The target was a DUF1488 domain-containing protein from Bradyrhizobium.

Target sequence: MDGFKIKIARIEIISPNERGEDLRLAFQFESDQTSFSLPVFLNSREFDDTEVVEVARSKLYEVFRQLCDQCKVWQLSDDERRKLASINARPAS

Starting nanobody, with residues numbered consecutively along the chain: QVQLQESGGGLVQAGGSLRLSCAASGSIEDGDIITWYRQAPGKQREWVATMFGVDLARYASSVEGRFTLSRDNAKNTVYLQMNSLKPEDTAVYYCNLADIFEQYWGQGTQVTVSS

Folding the sequences together gives this model.
């Protein structure tokens, strides 16, 4: 798997939410198969500005780890994929 | 690997102005975070100002209203305009660039403000 191209597309200072988060970083993820954006929210008072990206990446890692664990049972075996491929496609309307 | 070079420092009388430049060897992307710090002899490094992306900046209270950040994407350079300089602004000024994976520091430029 060749992976994703990852960048920070936008950073905004926002009114603090209930958790005191005042920074919003929009991460953009692009691969051959899909493209999406995720916001990460940080409380800028908890760290130094040179640490913003490092802290944001750590939060994203935990999100992806949790999602990966939750979606683990969605994997298809090779046999399951073959069974799906043997079903005729819906007729064109 | 990005390399950063600060320039524009020097000796200036109190009340004077200087413009510091932080020139990057590669493109500065819209999501890159550029931060200026300063360090006087025998003191801890002090945060001065941060540019978040293209148009969002914030400043330490000690410099707000006197210092202004700007950028020129065509030249891959960020500027720190320093007005109404005071002797306590005397320090080596460093720029930092943080992209998604790495941080880079410049070597620093000396600013000396005489009374």
């Amino acid at each position: 798997m060749d992976g994703f191209k990852i960048k920070i597309a936008r950073i905004e200072i926002i009114s603090p939410n209930e958790r005191g988060e005042d920074l919003r970083l929009a991460f953009q993820f692009e691969s051959d198969q899909t493209s999406f954006s995720l916001p990460v929210f940080l409380n800028s008072r908890e760290f130094d500005d040179t640490e913003v990206v490092e802290v944001a990446r750590s939060k994203l890692y935990e999100v992806f780890r949790q999602l990966c664990d939750q979606c683990k049972v969605w994997q298809l075996s090779d046999d399951e994929r073959r069974k799906l491929a043997s079903i005729n496609a819906r007729p064109a309307s | 690997q990005v390399q950063l070079q600060e320039s524009g420092g020097g000796l200036v009388q109190a009340g004077g102005s200087l413009r510091l430049s932080c020139a990057a060897s590669g493109s500065i992307e819209d999501g890159d975070i550029i931060t200026w710090y300063r360090q006087a002899p025998g003191k801890q490094r002090e945060w001065v100002a941060t540019m978040f992306g293209v148009d969002l900046a914030r400043y330490a209270s000690s410099v707000e209203g006197r210092f202004t950040l700007s950028r020129d994407n065509a030249k891959n350079t960020v500027y720190l305009q320093m007005n109404s300089l005071k002797p306590e602004d005397t320090a080596v000024y460093y720029c930092n660039l943080a992209d998604i994976f790495e941080q880079y520091w410049g070597q620093g430029t000396q600013v000396t403000v005489s009374s």

All structures and effects on binding described here come from computation, and none has been checked by experiment.

The first step, T35H+F52V, was predicted to weaken binding. In the starting binder, T35 of CDR1 rested against the target's T50, and F52 of CDR2 covered a hydrophobic patch formed by the target's I11, I13 and L23. The variant could not be placed reliably, so its contacts were unknown. Valine may have been too short to cover the patch, or histidine too bulky for position 35. The starting design remained the running best.

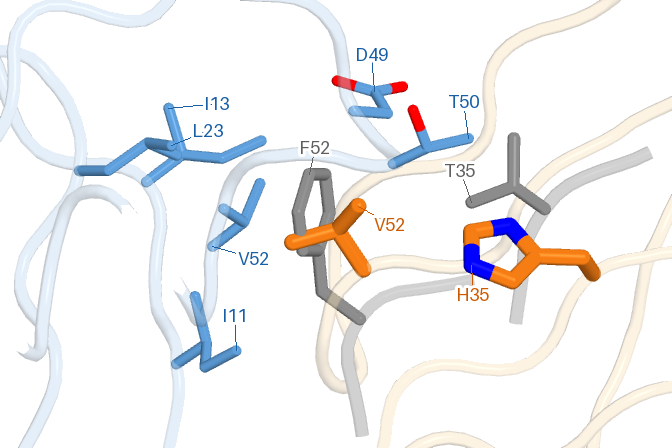
F52V and T35H near the target's I11, I13, L23 and T50, with old side chains in gray, new ones in orange and target residues in blue. These views use one predicted model apiece and draw its polar contacts as dashes; the text counts only contacts that most of the models share.

With L56T+F101Y, the binder was predicted to bind more tightly. In CDR2, L56 had lain against the target's E12 and I13, and the smaller threonine kept only I13. In CDR3, Y101 retained the backbone hydrogen bond that F101 had made to the target's R57. Both replacements added a hydroxyl group, which may suit positions near solvent, but the contacts did not explain the gain. Both were carried forward in the new running best.

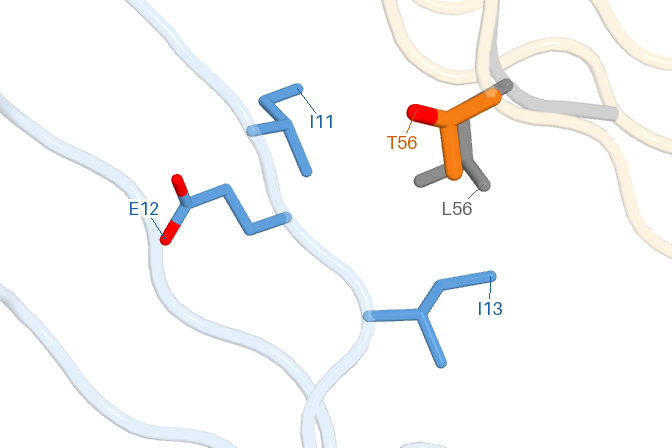
L56T beside the target's I11, E12 and I13.

The next step, G31A+R58H, was expected to reduce affinity. The binder's R58, in CDR2, had formed salt bridges with the target's D22 and D49, hydrogen-bonded to S44 and leaned on I13. Histidine, shorter and mostly uncharged, kept just a hydrogen bond to D49. Alanine at CDR1 position 31 settled against the target's I8, which glycine had only grazed, and the binder's Y101 gained a hydrogen bond to the backbone of the target's I6. The lost charge pairing probably outweighed these additions.

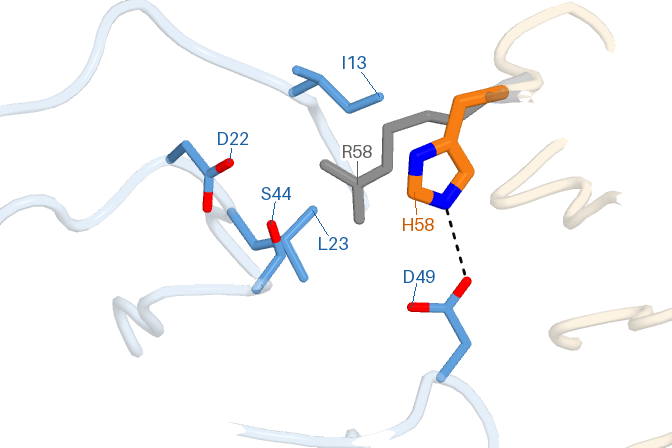
R58H among the target's I13, D22, S44 and D49.

R58W+D99Y was predicted to diminish binding sharply. Tryptophan could not supply the positive charge that the binder's R58 had offered the target's D22 and D49, while tyrosine put a large ring where D99, in CDR3, had only brushed the target's V53. No dependable binding geometry emerged, so removal of the salt bridges was a plausible cause but an unconfirmed one.

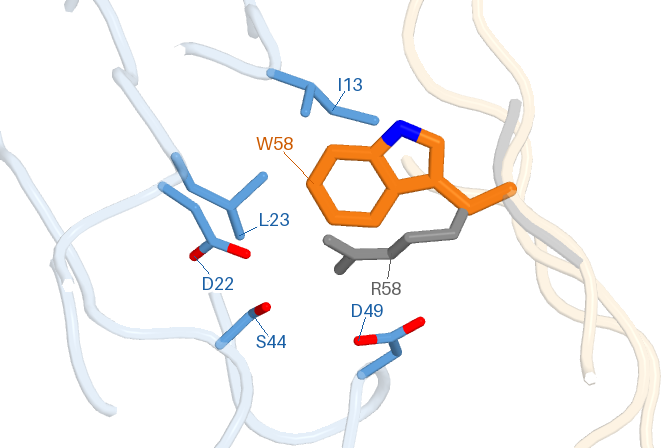
R58W near the target's D22, S44 and D49, with the variant laid onto the earlier design's pose.

The modelled interface deteriorated greatly with G31L+I100W. Leucine at binder position 31 spread over the target's I8, A9 and R10. In CDR3, I100 had nestled against the target's I6, K7 and F27; tryptophan gave up K7, reached V53, R57 and L60, and kept the backbone hydrogen bond to R57. The binder's Y101 again bonded to the target's I6 backbone, but R58 lost its salt bridge with the target's D22. The added bulk may have shifted the binder, making new contacts at the expense of a better fit.

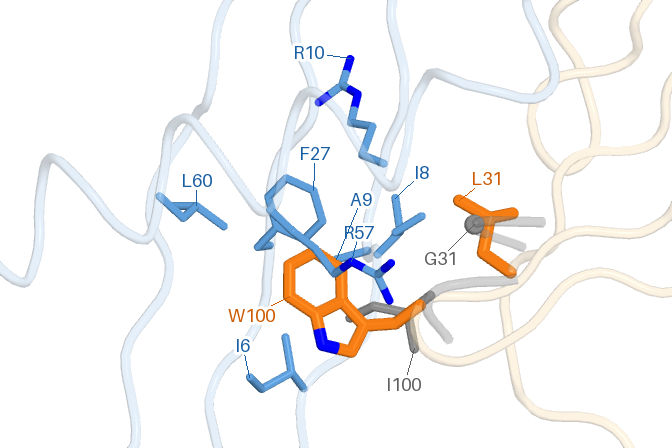
I100W and G31L with the target's I6, I8, A9, R10, F27, R57 and L60.

D99Q+I100L was expected to enhance affinity. The binder's L100 lay against the target's I6, I8 and R57 in place of I6, K7 and F27, and preserved the backbone hydrogen bond to R57. Glutamine at position 99 removed a negative charge but, like aspartate, hardly met the target's V53. Elsewhere, the binder's I33 gained contact with V53, while Q103 stopped resting on the target's T50. Leucine's different branching may have suited this largely hydrophobic site, though neither replacement was tested alone. The pair joined L56T+F101Y in the running best.

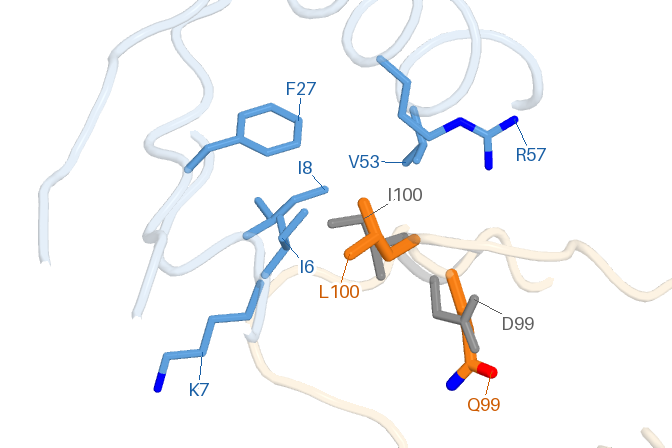
I100L and D99Q near the target's I6, K7, I8, F27, V53 and R57.

I33V+Q103N left predicted binding about the same. The binder's I33, in CDR1, had fitted against the target's I11, V52 and V53, which the shorter valine only skimmed. In CDR3, N103 preserved the hydrogen bond from Q103 to the backbone of the target's T50, so either amide appeared able to serve. The binder's L100 also lost side-chain contact with the target's R57. The running best was kept.

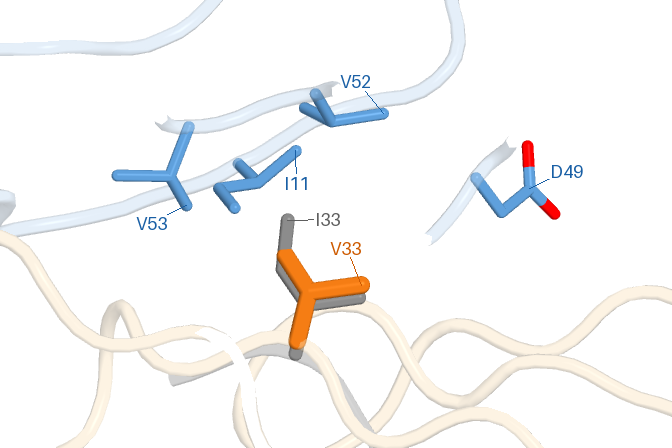
I33V facing the target's I11, D49, V52 and V53.

For E102G+Q103N, no real change in affinity was expected. The binder's E102, in CDR3, had been only in marginal contact with the target's R57, and glycine made no lasting contact. Despite their opposite charges, the glutamate and arginine had formed no salt bridge, which may explain why the side chain was dispensable. The binder's N103 again bonded to the target's T50 backbone. Neither replacement was retained.

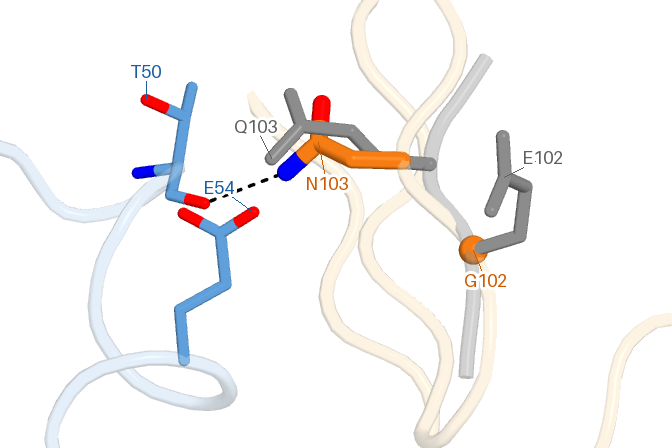
Q103N and E102G near the target's T50 and E54.

The modelled interface neither improved nor deteriorated appreciably with I33V+V54I. The binder's V33 again loosened its hold on the target's I11, V52 and V53, and L100 drew away from the side chain of the target's R57. CDR2 position 54 had no persistent contact as either valine or isoleucine, so the extra carbon apparently had nothing to bury itself against. The running best stayed in place.

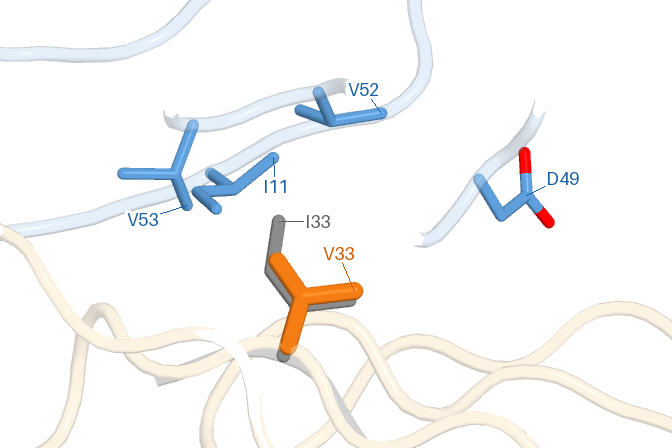
I33V alongside the target's I11, D49, V52 and V53.

I33V+E102G was predicted to bind about as tightly as the running best, and did not replace it. Here the binder's V33 stayed against the helical V52 and V53 of the target, although it lost I11. G102 gave up the glutamate's faint contact with the target's R57. Together with the preceding steps, this suggested that position 33 tolerated a slightly smaller hydrophobic residue.

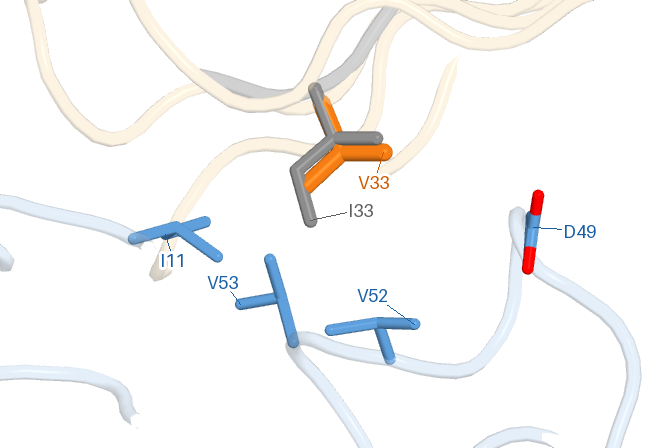
I33V and the target's I11, D49, V52 and V53.

D30S+N96R was predicted to weaken binding considerably. In CDR1, S30 made a hydrogen bond to the backbone of the target's A9, which D30 had scarcely reached. In CDR3, R96 kept the asparagine's contact with the target's T50 and added a hydrogen bond to its backbone. However, the binder's Q103 traded its own bond to that backbone for one to the target's E54, framework residue W105 lost T50, and R58 lost its salt bridge to the target's D22. The long arginine may have displaced its neighbors around T50.

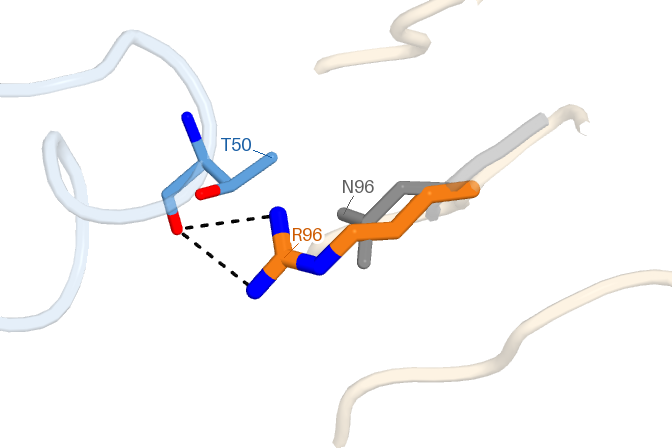
N96R next to the target's T50.

A large drop in affinity was expected from T35Y+Q99V. The binder's Y35 extended from the target's T50 to D49 and hydrogen-bonded to the D49 backbone, while V99 remained as peripheral to the target's V53 as glutamine had been. New contacts linked the binder's D30, G31 and W47 to the target's R10, A9 and T50, respectively. Meanwhile, the binder's I33, R58 and N96 lost the target's V53, I13 and T50. Such widespread rearrangement suggested that the ring did not fit the space threonine had occupied.

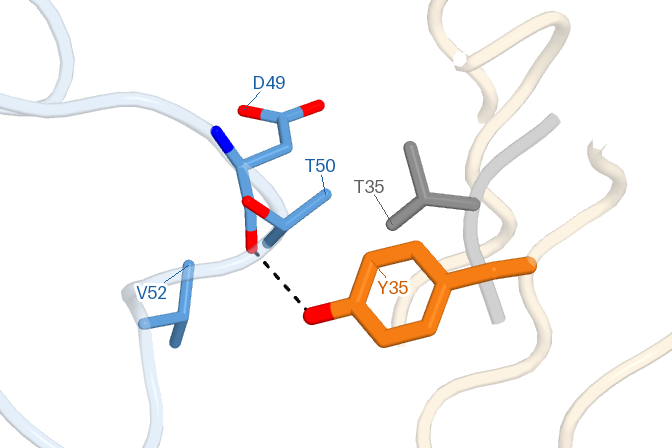
T35Y against the target's D49, T50 and V52.

With R58Y+Y101M, the binder was predicted to bind far more weakly. Tyrosine removed the charge through which the binder's R58 engaged the target's D22 and D49. Methionine replaced Y101, which by then had only glancing contact with the target's I6 and R57. The variant's position on the target was too uncertain to interpret, but the result agreed with the earlier steps in which arginine 58 had been exchanged for a ring.

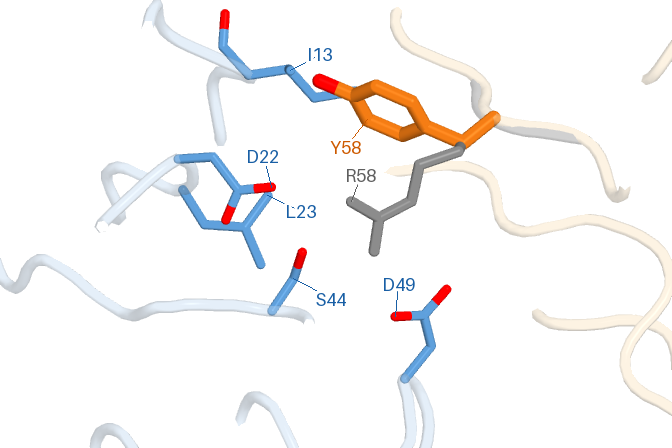
R58Y near the target's D22, S44 and D49, with the variant superimposed on the earlier design's pose.

G31W+F52W was predicted to diminish binding. In the running best, the binder's G31 made a backbone-to-backbone hydrogen bond with I8, on a strand of the target. W31 lost this bond, lay across I8, A9, R10 and I11, and bonded to the A9 backbone instead. The binder's W52 met the same target residues as F52, namely I11, I13, L23 and D49, and L100 gained the target's F27. Glycine may have allowed a close approach to the strand that extra side-chain contact could not make up for.

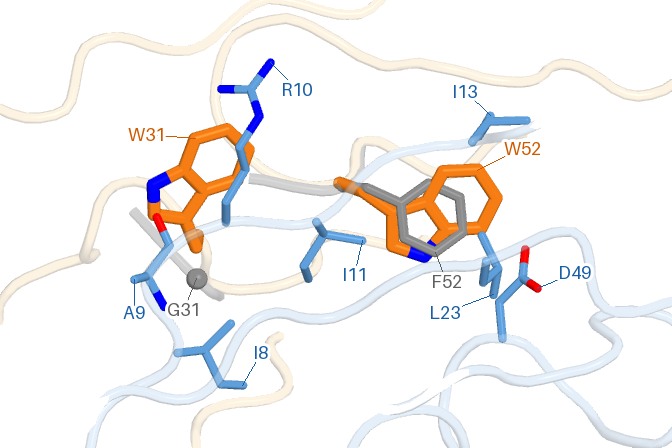
F52W and G31W with the target's I8, A9, R10, I11, I13, L23 and D49.

For T35K+F52H, the modelled interface deteriorated severely. Lysine introduced a long, charged side chain where the binder's T35 had sat against the target's T50. Histidine substituted a smaller, polar ring for the phenylalanine covering the target's I11, I13 and L23. Either could have been a poor match, even with the target's acidic D48 and D49 nearby, but the model offered no trustworthy arrangement from which to judge.

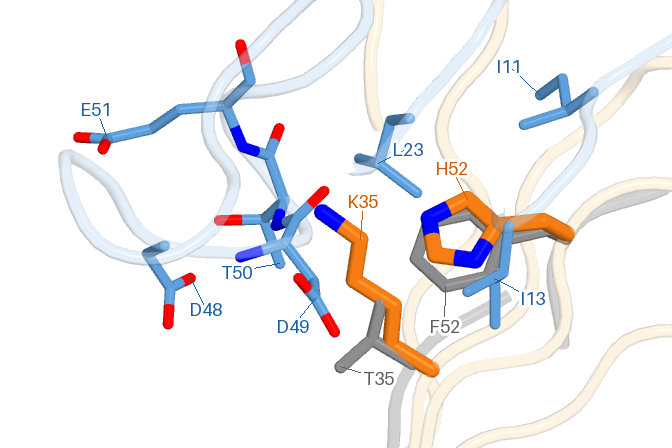
F52H and T35K near the target's I11, I13, L23, D49 and T50, with the variant overlaid on the earlier design's pose.

I33V+L100T was expected to reduce affinity. The binder's T100 kept the backbone hydrogen bond to the target's R57 and the contact with I6, but no longer lay against I8 or R57 as leucine had. V33 once more only skimmed the target's I11, V52 and V53. Since I33V had been tolerated in other pairs, the likelier cause was the smaller, polar threonine leaving a hydrophobic site underfilled.

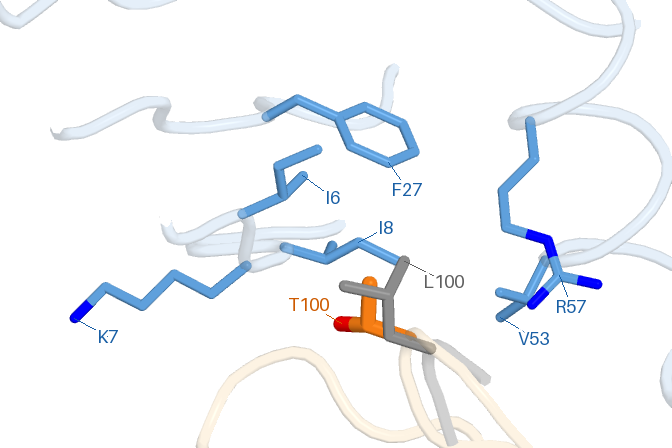
L100T among the target's I6, I8, F27 and R57.

T35H+F52L was predicted to weaken binding greatly. The binder's H35 still met the target's T50, but L52 made only light contact with I11, L23 and D49 and none with I13. The binder's own T50, in CDR2, lost its hydrogen bond to the target's D49, while I33 and R58 slipped off the target's V53 and I13. New contacts from R58 to the target's D49 and from L100 to its K7 apparently did not compensate. Leucine seemed unable to stand in for the flat ring, although histidine may have contributed too.

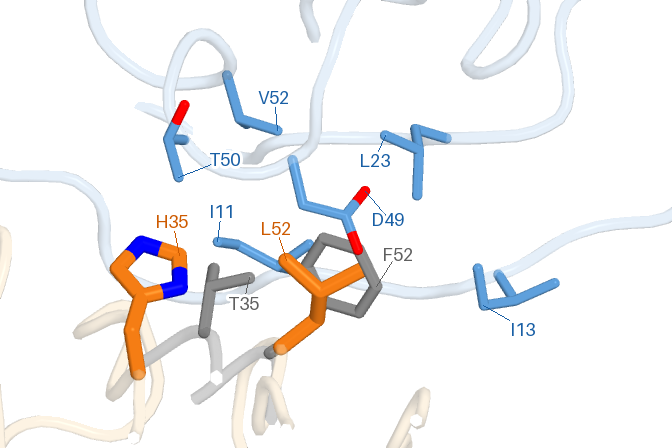
F52L and T35H facing the target's I11, I13, L23, D49 and T50.

The binder carrying N96S+Q99N was predicted to bind much more weakly. Its S96 only just reached the target's T50, against which asparagine had rested, and N99 brushed the target's V53 much as glutamine had. Shortening position 96 may have left a gap beside T50, but these modest contact changes did not account for so large an effect.

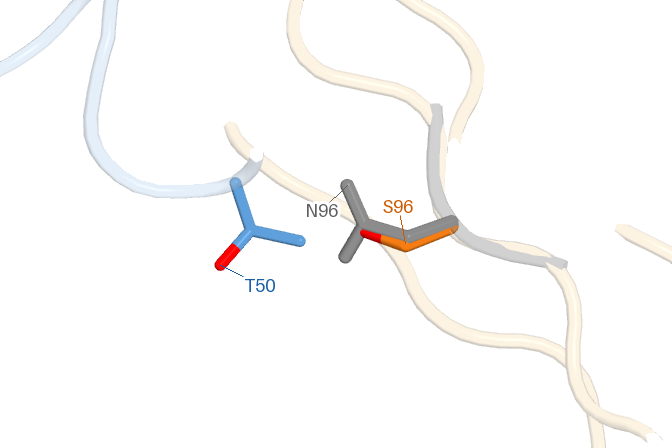
N96S beside the target's T50.

With D30S+G31R, the modelled interface deteriorated. The binder's S30 lost the aspartate's faint contact with the target's I8 and A9. R31 lay against both residues and hydrogen-bonded to the I8 backbone, but glycine's backbone-to-backbone bond disappeared, as did the contact between the binder's I33 and the target's V53. As with tryptophan, a side chain at position 31 may have held CDR1 away from its preferred fit.

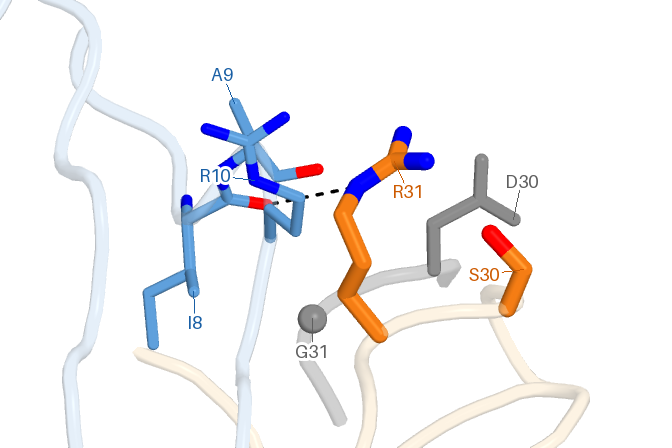
G31R and D30S along the target's I8, A9 and R10.

The best design overall therefore carried L56T+D99Q+I100L+F101Y. It was predicted to bind much more tightly than the starting nanobody, with moderate confidence in the modelled interface.

Final sequence: QVQLQESGGGLVQAGGSLRLSCAASGSIEDGDIITWYRQAPGKQREWVATMFGVDTARYASSVEGRFTLSRDNAKNTVYLQMNSLKPEDTAVYYCNLAQLYEQYWGQGTQVTVSS

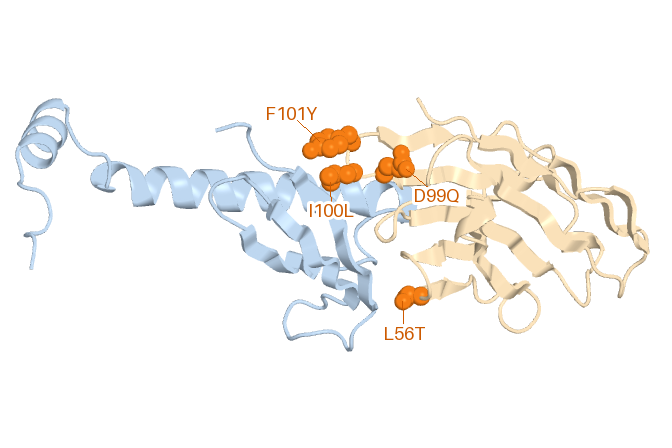
The whole final complex, with the target in pale blue, the binder in pale orange and the side chains that differ from the start as orange spheres.

The predictions favored a binder that matched both the hydrophobic and the acidic parts of this target. Phenylalanine at binder position 52 covered the target's I11, I13 and L23, and leucine at 100 fitted against I6 and I8 while its backbone bonded to R57. Arginine at 58 paired with the target's D22 and D49, the latter also held by hydrogen bonds from the binder's W47 and T50. Around the target's T50, the models favored compact T35 and N96, supported by framework residues Y37 and W105, with an amide at 103 bonding to the target backbone. Glycine at 31 allowed backbone pairing with the target's I8, and isoleucine or valine served at 33. T56, Q99 and Y101 accompanied the predicted gains without clear individual roles, while positions 54 and 102 appeared tolerant.

Because replacements came in pairs, the cautions were inferences too. The predictions argued against losing the positive charge at 58, replacing the phenylalanine at 52, enlarging 31 or 35, and putting much larger or smaller residues at 96 or 100. They favored side chains sized to their sites, since added contacts repeatedly failed to improve predicted binding when existing ones were disturbed.